The starting design was an antibody Fv directed at an inhibitor I9 domain-containing protein from Orbiliaceae.

Target sequence: MPTTYIITVKDGENKEEVKQHVIDSGAKITHDYTLIHAFAAEFPDDAVTTFQDHPKVSAWEKDQEVKTQVN

Starting Fv: VH: EVQLQESGAELVRPGTSVKMSCKAAGYTSRFYLIGWVKQRPGHGLEWIGDIIAVNGKANYNEKFKGKATLTADTSSSTAYMQLSSLTSEDSALYYCARAYLKTDGILDYWGQGTLVTVSA VL: DIVMTQSPASLSASVGETVTITCRASENIDDKLTWYQQKQGKSPQLLVYNADNLAEGVPSRFSGSGSGTQFSLKINSLQPEDFGSYYCQHYEDFRSTFGTGTKLEIK

Here is the predicted structure of the unmutated complex.
């Protein structure tokens, strides 16, 4: 089952570079946050663990469903 | 299930400060901001500023810089607004409202408002 | 700073009528406009986002339109519960501005 993670990039690091590395590993970008230095990506079940220690990433979190009135 | 509970009404004297709170009830992602909005009787809505829960970064309407200070306690899912040097112009109903960060500031849930009355 | 101006400032209409409220931005804001409804004595509620998308649970008699600097909120077949105030809002790049507001009175 694919899983979506929110990936926070370290201050001063290039977010677009990290996004491309994630895409090259087989993930799909699902959202690019504008108000924080982060993006969301959907990973195949078997790929996600290889990127949890990425040197330019400060945090990895499962994207949890939130109740919102916006589609 | 998602609700924003604001602190109770405040009756305060000119020249003092007041600090109000906005607690997100129920489970929510930490990827949200809390916006603060002033409403005076007979006036419209006025944006004061917002604070991003995940990193504590606050952004202010220039009009309210020096008047309002926004803080957040992520561990308790509570945002705070302090108003300083109160005058009668600060008597108003103050709303907090949430935006999920994916929506770039669209305020989809609002608190019930905190009434501040500044009286000599 | 972006200024959001609404018209009319107030209007009265009968149940069953169709009304249109407008919001003008002082500069191009693309589709970055949100509409809120505030019923008497209640908190504002989201109605429309990104100019023309209805929020969850909003009746289809509401519709938003526009882009750039001119935006409209249309309410078909007014109901008694539509009484209240309506506000547009622009939020982009850490900036937010509410419109001047429109008070809708139902006869």
């Amino acid at each position: 089952m694919p899983t979506t993670y929110i990936i926070t990039v370290k201050d001063g690091e290039n977010k677009e570079e990290v996004k491309q590395h994630v895409i090259d590993s087989g993930a799909k970008i699902t959202h690019d946050y504008t108000l924080i230095h982060a993006f969301a990506a959907e990973f195949p079940d078997d790929a996600v663990t290889t990127f949890q220690d990425h040197p330019k990433v400060s945090a990895w979190e499962k994207d949890q469903e939130v109740k919102t009135q916006v589609n | 299930e998602v609700q924003l509970q604001e602190s109770g009404a405040e009756l305060v004297r000119p020249g003092t400060s007041v600090k109000m709170s906005c607690k997100a009830a129920g489970y929510t992602s930490r990827f949200y901001l809390i916006g603060w909005v002033k409403q005076r009787p007979g006036h419209g809505l006025e944006w004061i500023g917002d604070i991003i829960a995940v990193n504590g970064k606050a952004n202010y309407n220039e009009k309210f810089k020096g008047k309002a200070t926004l803080t957040a306690d992520t561990s308790s899912s509570t945002a705070y607004m302090q108003l300083s040097s109160l005058t009668s112009e600060d008597s108003a109903l103050y709303y907090c409202a949430r935006a999920y960060l994916k929506t770039d500031g669209i305020l989809d849930y609002w608190g019930q408002g905190t009434l501040v009355t500044v009286s000599a | 700073d972006i200024v959001m101006t609404q018209s009319p400032a107030s209007l009265s209409a009968s149940v069953g009528e169709t009304v249109t409220i407008t919001c003008r931005a002082s500069e191009n804001i693309d589709d970055k406009l949100t509409w809120y409804q505030q019923k008497q004595g209640k908190s504002p509620q989201l109605l429309v986002y990104n100019a023309d998308n209805l929020a969850e649970g909003v009746p289809s008699r509401f519709s938003g339109s526009g882009s750039g600097t001119q935006f409209s909120l249309k309410i078909n077949s007014l109901q008694p519960e539509d009484f209240g105030s309506y506000y547009c809002q622009h939020y982009e790049d850490f900036r937010s501005t509410f419109g001047t507001g429109t008070k809708l009175e139902i006869k």

Binding outcomes and structures were all estimated by computation, and none was measured. Numbering is sequential along each chain; antibody residues are marked VH or VL, and unmarked residues belong to the target.

The Fv sat mainly on two loop segments of the target. Around Tyr33 to Ile36, VH Ile52, VH Leu101, VL Tyr91 and VL Phe94 converged on Leu35. Along the tail, from Val66 to Asn71, CDR-H3 and VL mixed packing with hydrogen bonds, often to the backbone. VH Arg30 and VH Lys102 formed salt bridges with Glu61 and Asp63, respectively. This design served as the first lead, and each variant was built on, and compared with, the current lead.

Leucine in place of VH Asp108, in CDR-H3, was predicted to be strongly deleterious. The aspartate had hydrogen-bonded to Thr68 and the backbone of Gln69, and the variant could not be placed reliably on the target. Leucine is of similar size but cannot accept hydrogen bonds, which suggests that the tail needed a well-placed polar partner here.

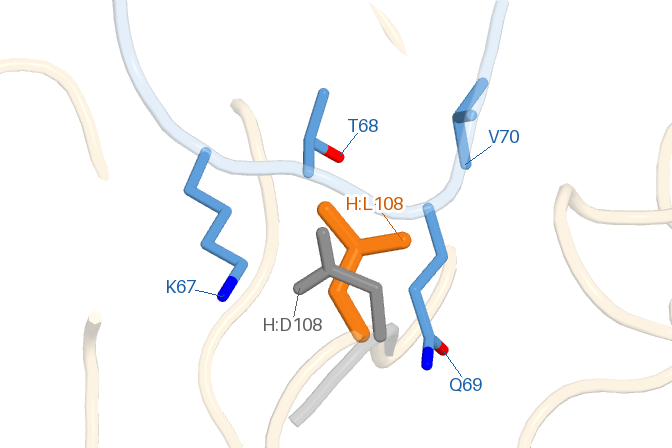
Leucine (orange) in place of VH Asp108 (gray), laid onto the lead's pose, with target residues Lys67 to Val70 (blue). Dashes in these pictures mark polar contacts in a single prediction; the text counts only contacts that most of the models share.

With glycine in place of VH Ile52 (CDR-H2) and lysine in place of VH Leu101 (CDR-H3), predicted binding was greatly reduced. Both original side chains had packed against Leu35 and Ile36, the leucine also reaching Tyr33. No dependable pose emerged. Removing one nonpolar side chain and charging the other plausibly spoiled this hydrophobic cluster, though their effects were not separated.

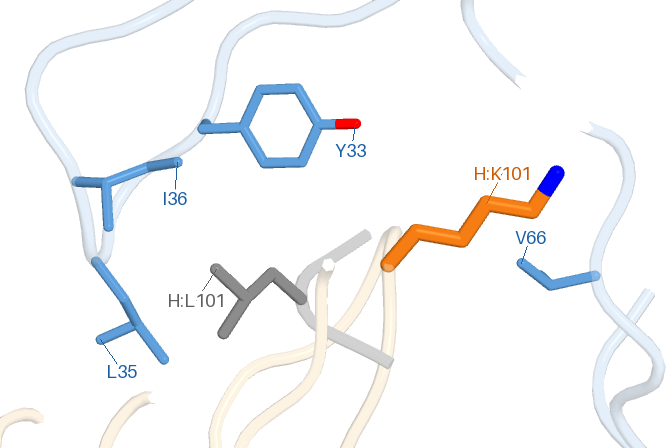
Lysine in place of VH Leu101, laid onto the lead's pose, with Tyr33, Leu35, Ile36 and Val66.

Tryptophan in place of VH Ile52 ranked far worse, and its binding mode was uncertain. Since tryptophan is also hydrophobic, the likely problem was shape: a broad indole may not fit where the compact isoleucine met Leu35 and Ile36.

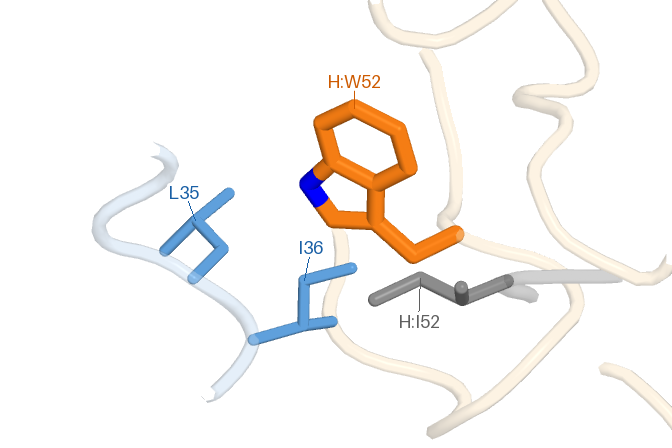
Tryptophan in place of VH Ile52, with Leu35 and Ile36.

A variant combining tyrosine in place of VH Phe31 (CDR-H1), threonine in place of VL Glu56 (CDR-L2) and tyrosine in place of VL Phe94 (CDR-L3) was predicted to be beneficial. VH Tyr31 kept the packing on Ile6, Ile36 and Glu61 and added a hydrogen bond to Glu61. VL Thr56 preserved the existing contacts with Gln69 while gaining hydrogen bonds to that residue's backbone and to Asn71. VL Tyr94 still lay against Leu35 but now also bonded to the backbone of Thr34. Each mutation thus supplied a hydroxyl without sacrificing packing, a plausible basis for their joint gain. All three were carried forward in the new lead.

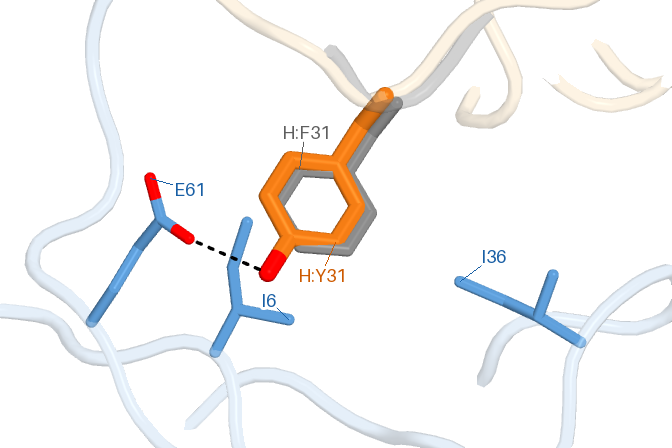
Tyrosine in place of VH Phe31, with Ile6, Ile36 and Glu61.

Phenylalanine in place of VH Tyr109 (CDR-H3), arginine in place of VL Tyr49 (framework) and serine in place of VL Tyr91 (CDR-L3) together reduced predicted binding sharply. These tyrosines had rested on Gln69, on Val70 and Asn71, and on Leu35, respectively, and VL Tyr49 had also bonded to the Asn71 backbone. The modelled complex was unreliable, perhaps because aromatic surface was withdrawn from both target segments at once.

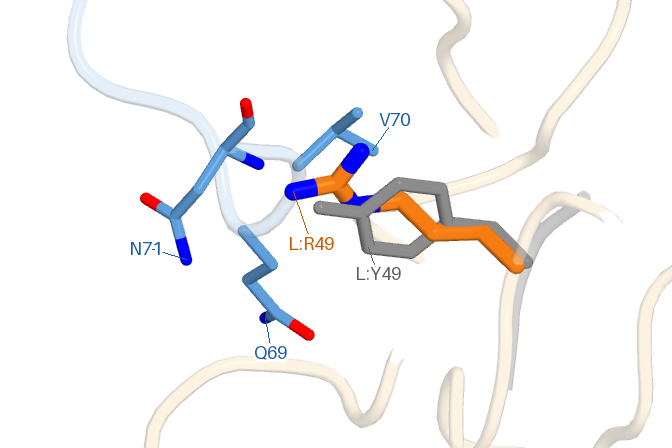
Arginine in place of VL Tyr49, laid onto the lead's pose, with Gln69, Val70 and Asn71.

The next variant had arginine in place of VH Lys57 (CDR-H2), serine in place of VH Lys102 (CDR-H3) and leucine in place of VL Tyr49, and it ranked far worse. VH Lys57 had made no lasting contact, whereas VH Lys102 had lain along His31 and Tyr33 and paired with Asp63. Serine lacks that reach and charge, and leucine lacks the hydroxyl of VL Tyr49. These are likely liabilities, but the variant gave no trustworthy pose in which to check them.

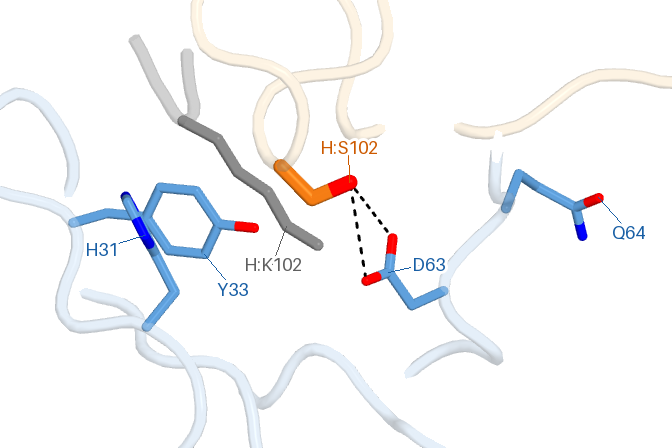
Serine in place of VH Lys102, with His31, Tyr33, Asp63 and Gln64.

Glycine in place of VH Ile52, paired with isoleucine in place of VL Tyr94, was predicted to be highly deleterious. The position of the Fv was left in doubt. Both original residues had touched Leu35, so the pair probably uncovered it while also forfeiting the tyrosine's bond to the Thr34 backbone.

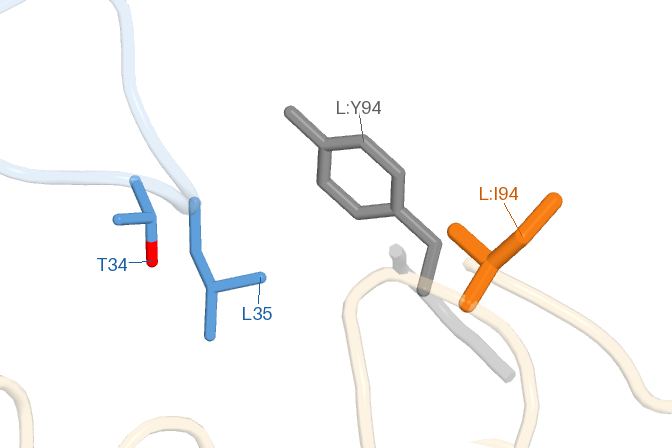
Isoleucine in place of VL Tyr94, laid onto the lead's pose, with Thr34 and Leu35.

With aspartate in place of VH Tyr100, in CDR-H3, predicted binding was improved. The tyrosine had packed on Val66, which the aspartate only grazed. Elsewhere, VH Val54 lost its packing on Ile36, and VL Thr56 its hydrogen bond to Asn71. These losses do not explain the gain, although they suggest that the ring was dispensable. This variant became the current lead.

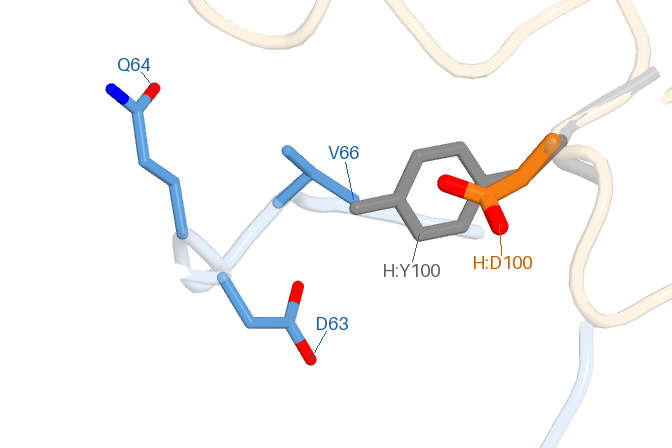
Aspartate in place of VH Tyr100, with Asp63, Gln64 and Val66.

Phenylalanine in place of VH Arg30 (CDR-H1), histidine in place of VH Lys102 and tryptophan in place of VL Tyr94 gave a variant that ranked far worse. The phenylalanine made no stable contact, so the salt bridge to Glu61 vanished. The histidine stayed against His31 and Tyr33 and hydrogen-bonded to the latter, but the bridge to Asp63 was gone. Tryptophan still covered Leu35, without the lead's hydrogen bonds to the Thr34 and Leu35 backbone. Packing apparently could not make up for the missing polar interactions.

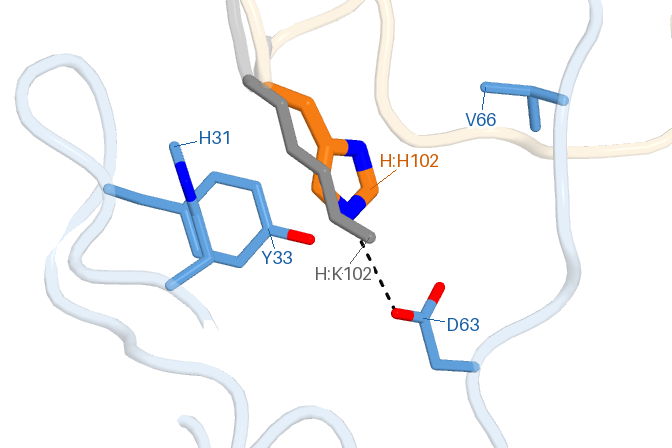
Histidine in place of VH Lys102, with His31, Tyr33, Asp63 and Val66.

Tyrosine in place of VH Asp108, together with leucine in place of VL Tyr94, greatly reduced predicted binding. The new tyrosine merely brushed Gln69 and made none of the aspartate's hydrogen bonds. Nearby, VH Arg98 lost its bond to the Lys67 backbone and VH Ile106 came away from Val70, suggesting a wider loosening along the tail. The leucine packed on Leu35 but offered no hydroxyl to the backbone.

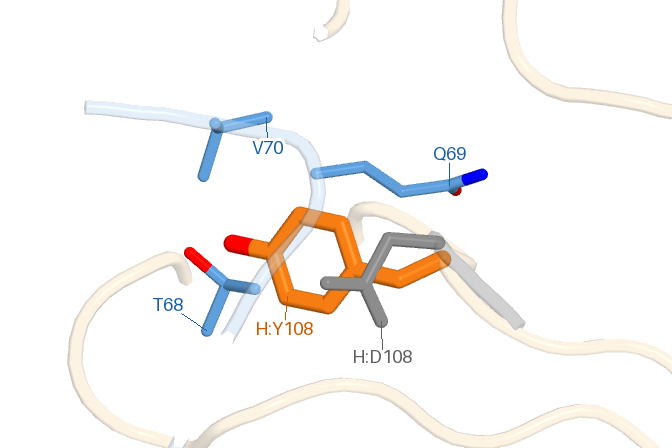
Tyrosine in place of VH Asp108, with Thr68, Gln69 and Val70.

Glycine in place of VH Leu101 was, by itself, predicted to be severely deleterious. No convincing complex was obtained. Glycine removes the side chain that fitted against Tyr33, Leu35 and Ile36 and also makes a loop more flexible, and either effect could have unseated CDR-H3.

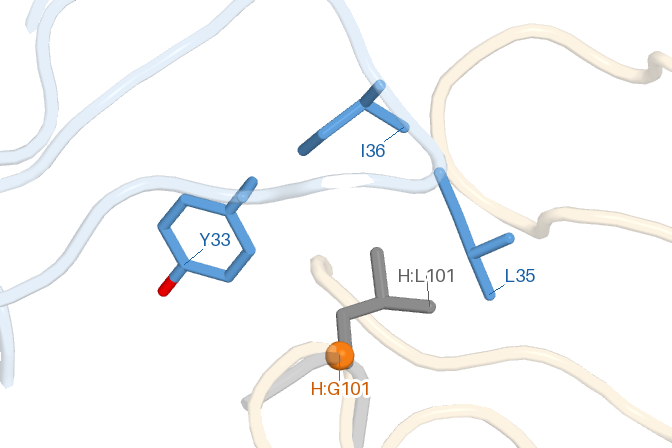
Glycine in place of VH Leu101, with Tyr33, Leu35 and Ile36.

Asparagine in place of VH Ile106, in CDR-H3, ranked worse. Isoleucine had packed against Val70, while asparagine hardly reached it. A polar amide is a poor partner for valine, and it may also have supported the loop's shape less well.

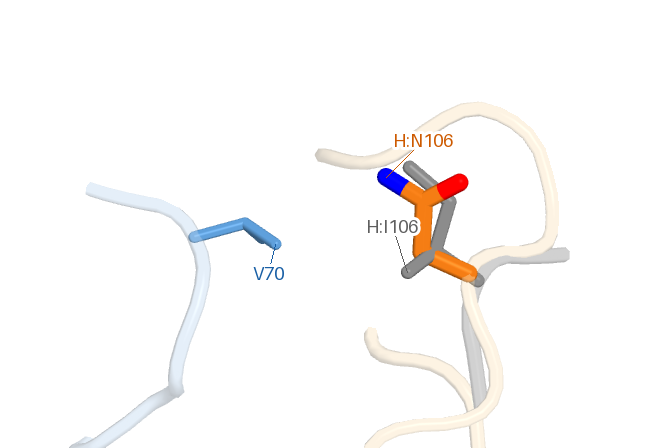
Asparagine in place of VH Ile106, with Val70.

For proline in place of VH Lys102, glutamate in place of VL Thr56 and phenylalanine in place of VL Tyr94, predicted binding was much reduced. Proline retained the packing on His31 and Tyr33 and made a main-chain hydrogen bond to His31, but could not pair with Asp63. The VL mutations restored the starting residues, removing the hydroxyl bonds to the backbone of Gln69, Thr34 and Leu35. Once again, packing survived while side-chain polar interactions were lost.

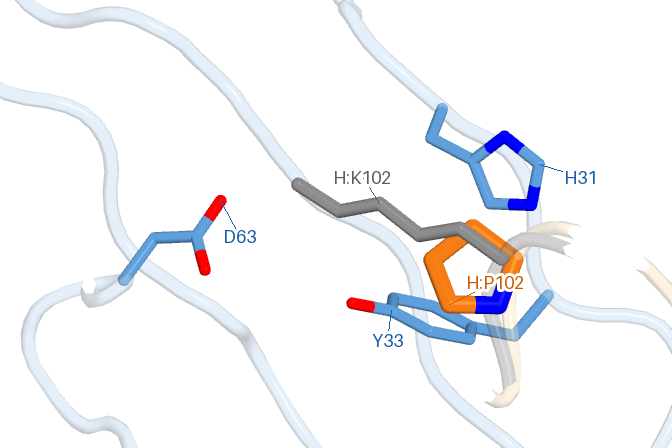
Proline in place of VH Lys102, with His31, Tyr33 and Asp63.

Asparagine in place of VL Asp93, in CDR-L3, was predicted to be neutral. Neither side chain engaged the target consistently, so the charge here seemed to matter little. The current lead was retained.

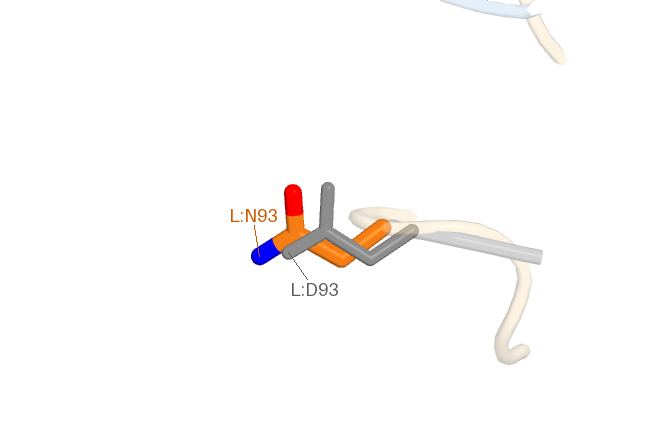
Asparagine in place of VL Asp93, with no target residue near enough to be drawn.

A variant with phenylalanine in place of VH Tyr27 and tryptophan in place of VH Ser29, both in CDR-H1, plus methionine in place of VH Leu101, ranked far worse. In the lead, the tyrosine packed on Val66 and the serine skimmed Gln64 and Val66. The variant's pose was too uncertain to interpret. Tryptophan may have crowded that edge, or flexible methionine may have filled the leucine's site poorly.

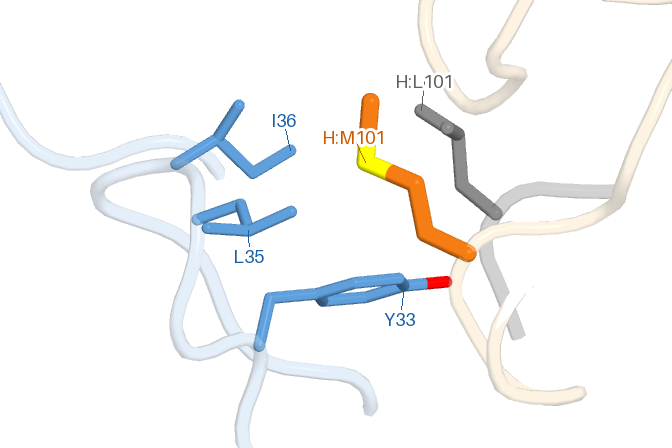
Methionine in place of VH Leu101, with Tyr33, Leu35 and Ile36.

Tyrosine in place of VH Leu101, glutamate in place of VH Asp108 and tryptophan in place of VL Tyr94 were jointly predicted to be strongly deleterious. Here too, no credible binding mode was found. Each mutation enlarged a side chain already in close contact: the aromatics could have crowded Leu35, and the longer glutamate could have misplaced the carboxylate at Thr68 and Gln69.

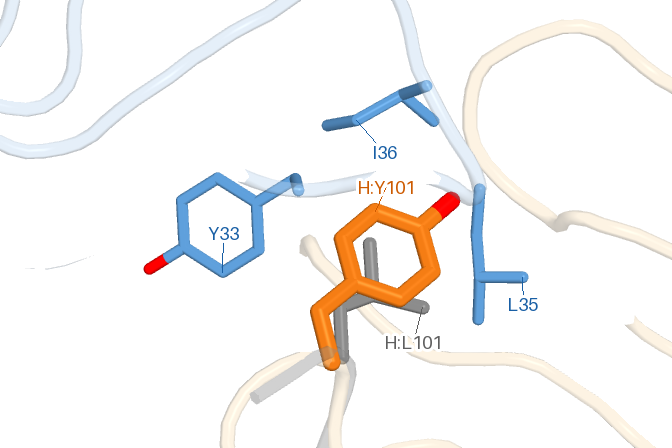
Tyrosine in place of VH Leu101, with Tyr33, Leu35 and Ile36.

Within CDR-H3, histidine in place of VH Arg98, leucine in place of VH Lys102 and arginine in place of VH Gly105 reduced predicted binding heavily. Histidine lost the bond to the Lys67 backbone, and leucine kept the packing on His31 and Tyr33 without the salt bridge. The new arginine pressed on Leu35, which glycine had scarcely contacted, while VL Tyr91 lost its hold there. Hydrogen bonds from VH Asp104 to Thr34 and from VH Asp108 to the Gln69 backbone also disappeared, suggesting that the loop had shifted.

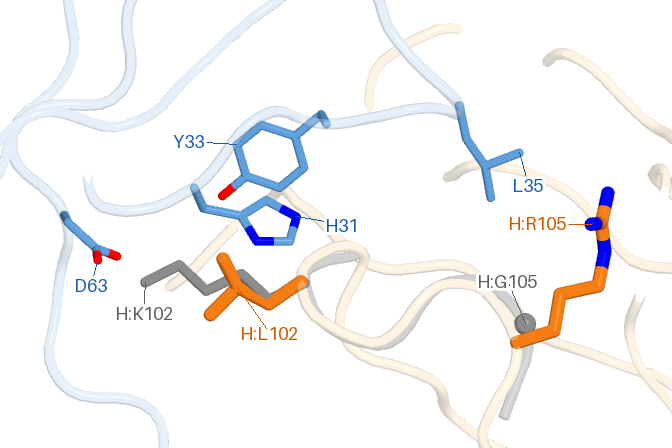
Leucine in place of VH Lys102 and arginine in place of VH Gly105, with His31, Tyr33, Leu35 and Asp63.

Isoleucine in place of VH Tyr27, combined with asparagine in place of VL Asp93, was predicted to be beneficial. The isoleucine gave up the tyrosine's packing on Val66, the asparagine remained out of contact, and VH Ile106 no longer packed on Val70. Because the VL mutation alone had been neutral, the gain probably came from VH Ile27, though the contacts offer no reason for it. Both mutations were carried forward.

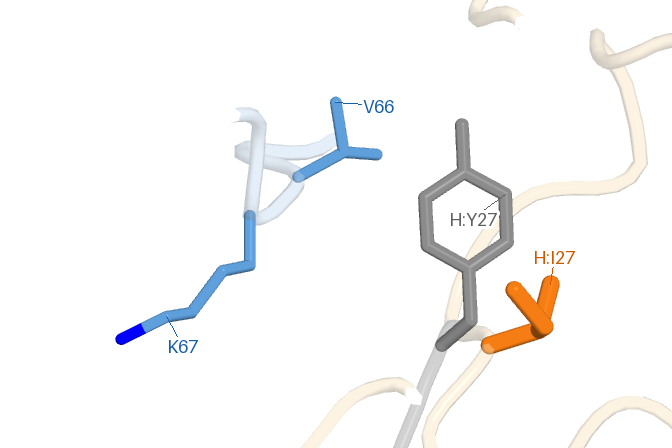
Isoleucine in place of VH Tyr27, with Val66 and Lys67.

That variant was the best design overall. It ranked far better than the start and had a confidently predicted interface, carrying Ile27, Tyr31 and Asp100 in VH and Thr56, Asn93 and Tyr94 in VL.

Final Fv: VH: EVQLQESGAELVRPGTSVKMSCKAAGITSRYYLIGWVKQRPGHGLEWIGDIIAVNGKANYNEKFKGKATLTADTSSSTAYMQLSSLTSEDSALYYCARADLKTDGILDYWGQGTLVTVSA VL: DIVMTQSPASLSASVGETVTITCRASENIDDKLTWYQQKQGKSPQLLVYNADNLATGVPSRFSGSGSGTQFSLKINSLQPEDFGSYYCQHYENYRSTFGTGTKLEIK

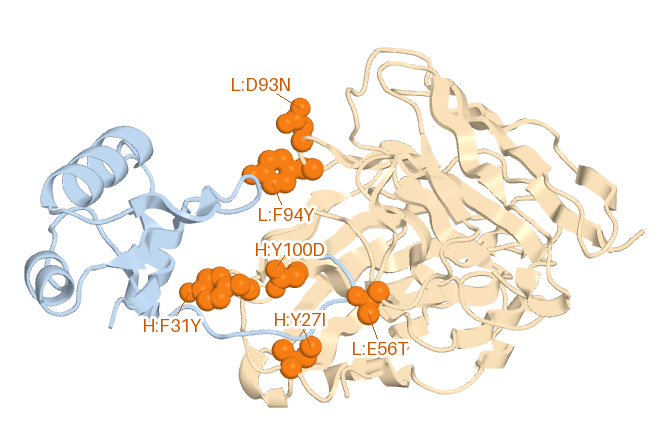
The final complex, with the target in pale blue, the Fv in pale orange and the side chains that differ from the start as orange spheres.

Taken together, the predictions favored a closely fitted hydrophobic core on Tyr33, Leu35 and Ile36, supplied by VH Ile52 and VH Leu101 and flanked by VL Tyr91 and VL Tyr94. They favored positive side chains at VH positions 30 and 102, facing Glu61 and Asp63, and a short carboxylate at VH position 108 for Thr68 and Gln69, with VH Arg98 and VL Tyr49 bonding to the tail's backbone. Hydroxyls on VH Tyr31, VL Thr56 and VL Tyr94 were favored as a set, adding hydrogen bonds while preserving packing. Aromatic rings against Val66, at VH positions 27 and 100, were unnecessary. The changes to avoid, according to the predictions, were shrinking or enlarging the core residues, putting a polar amide at VH position 106, and trading salt bridges or backbone hydrogen bonds for packing alone.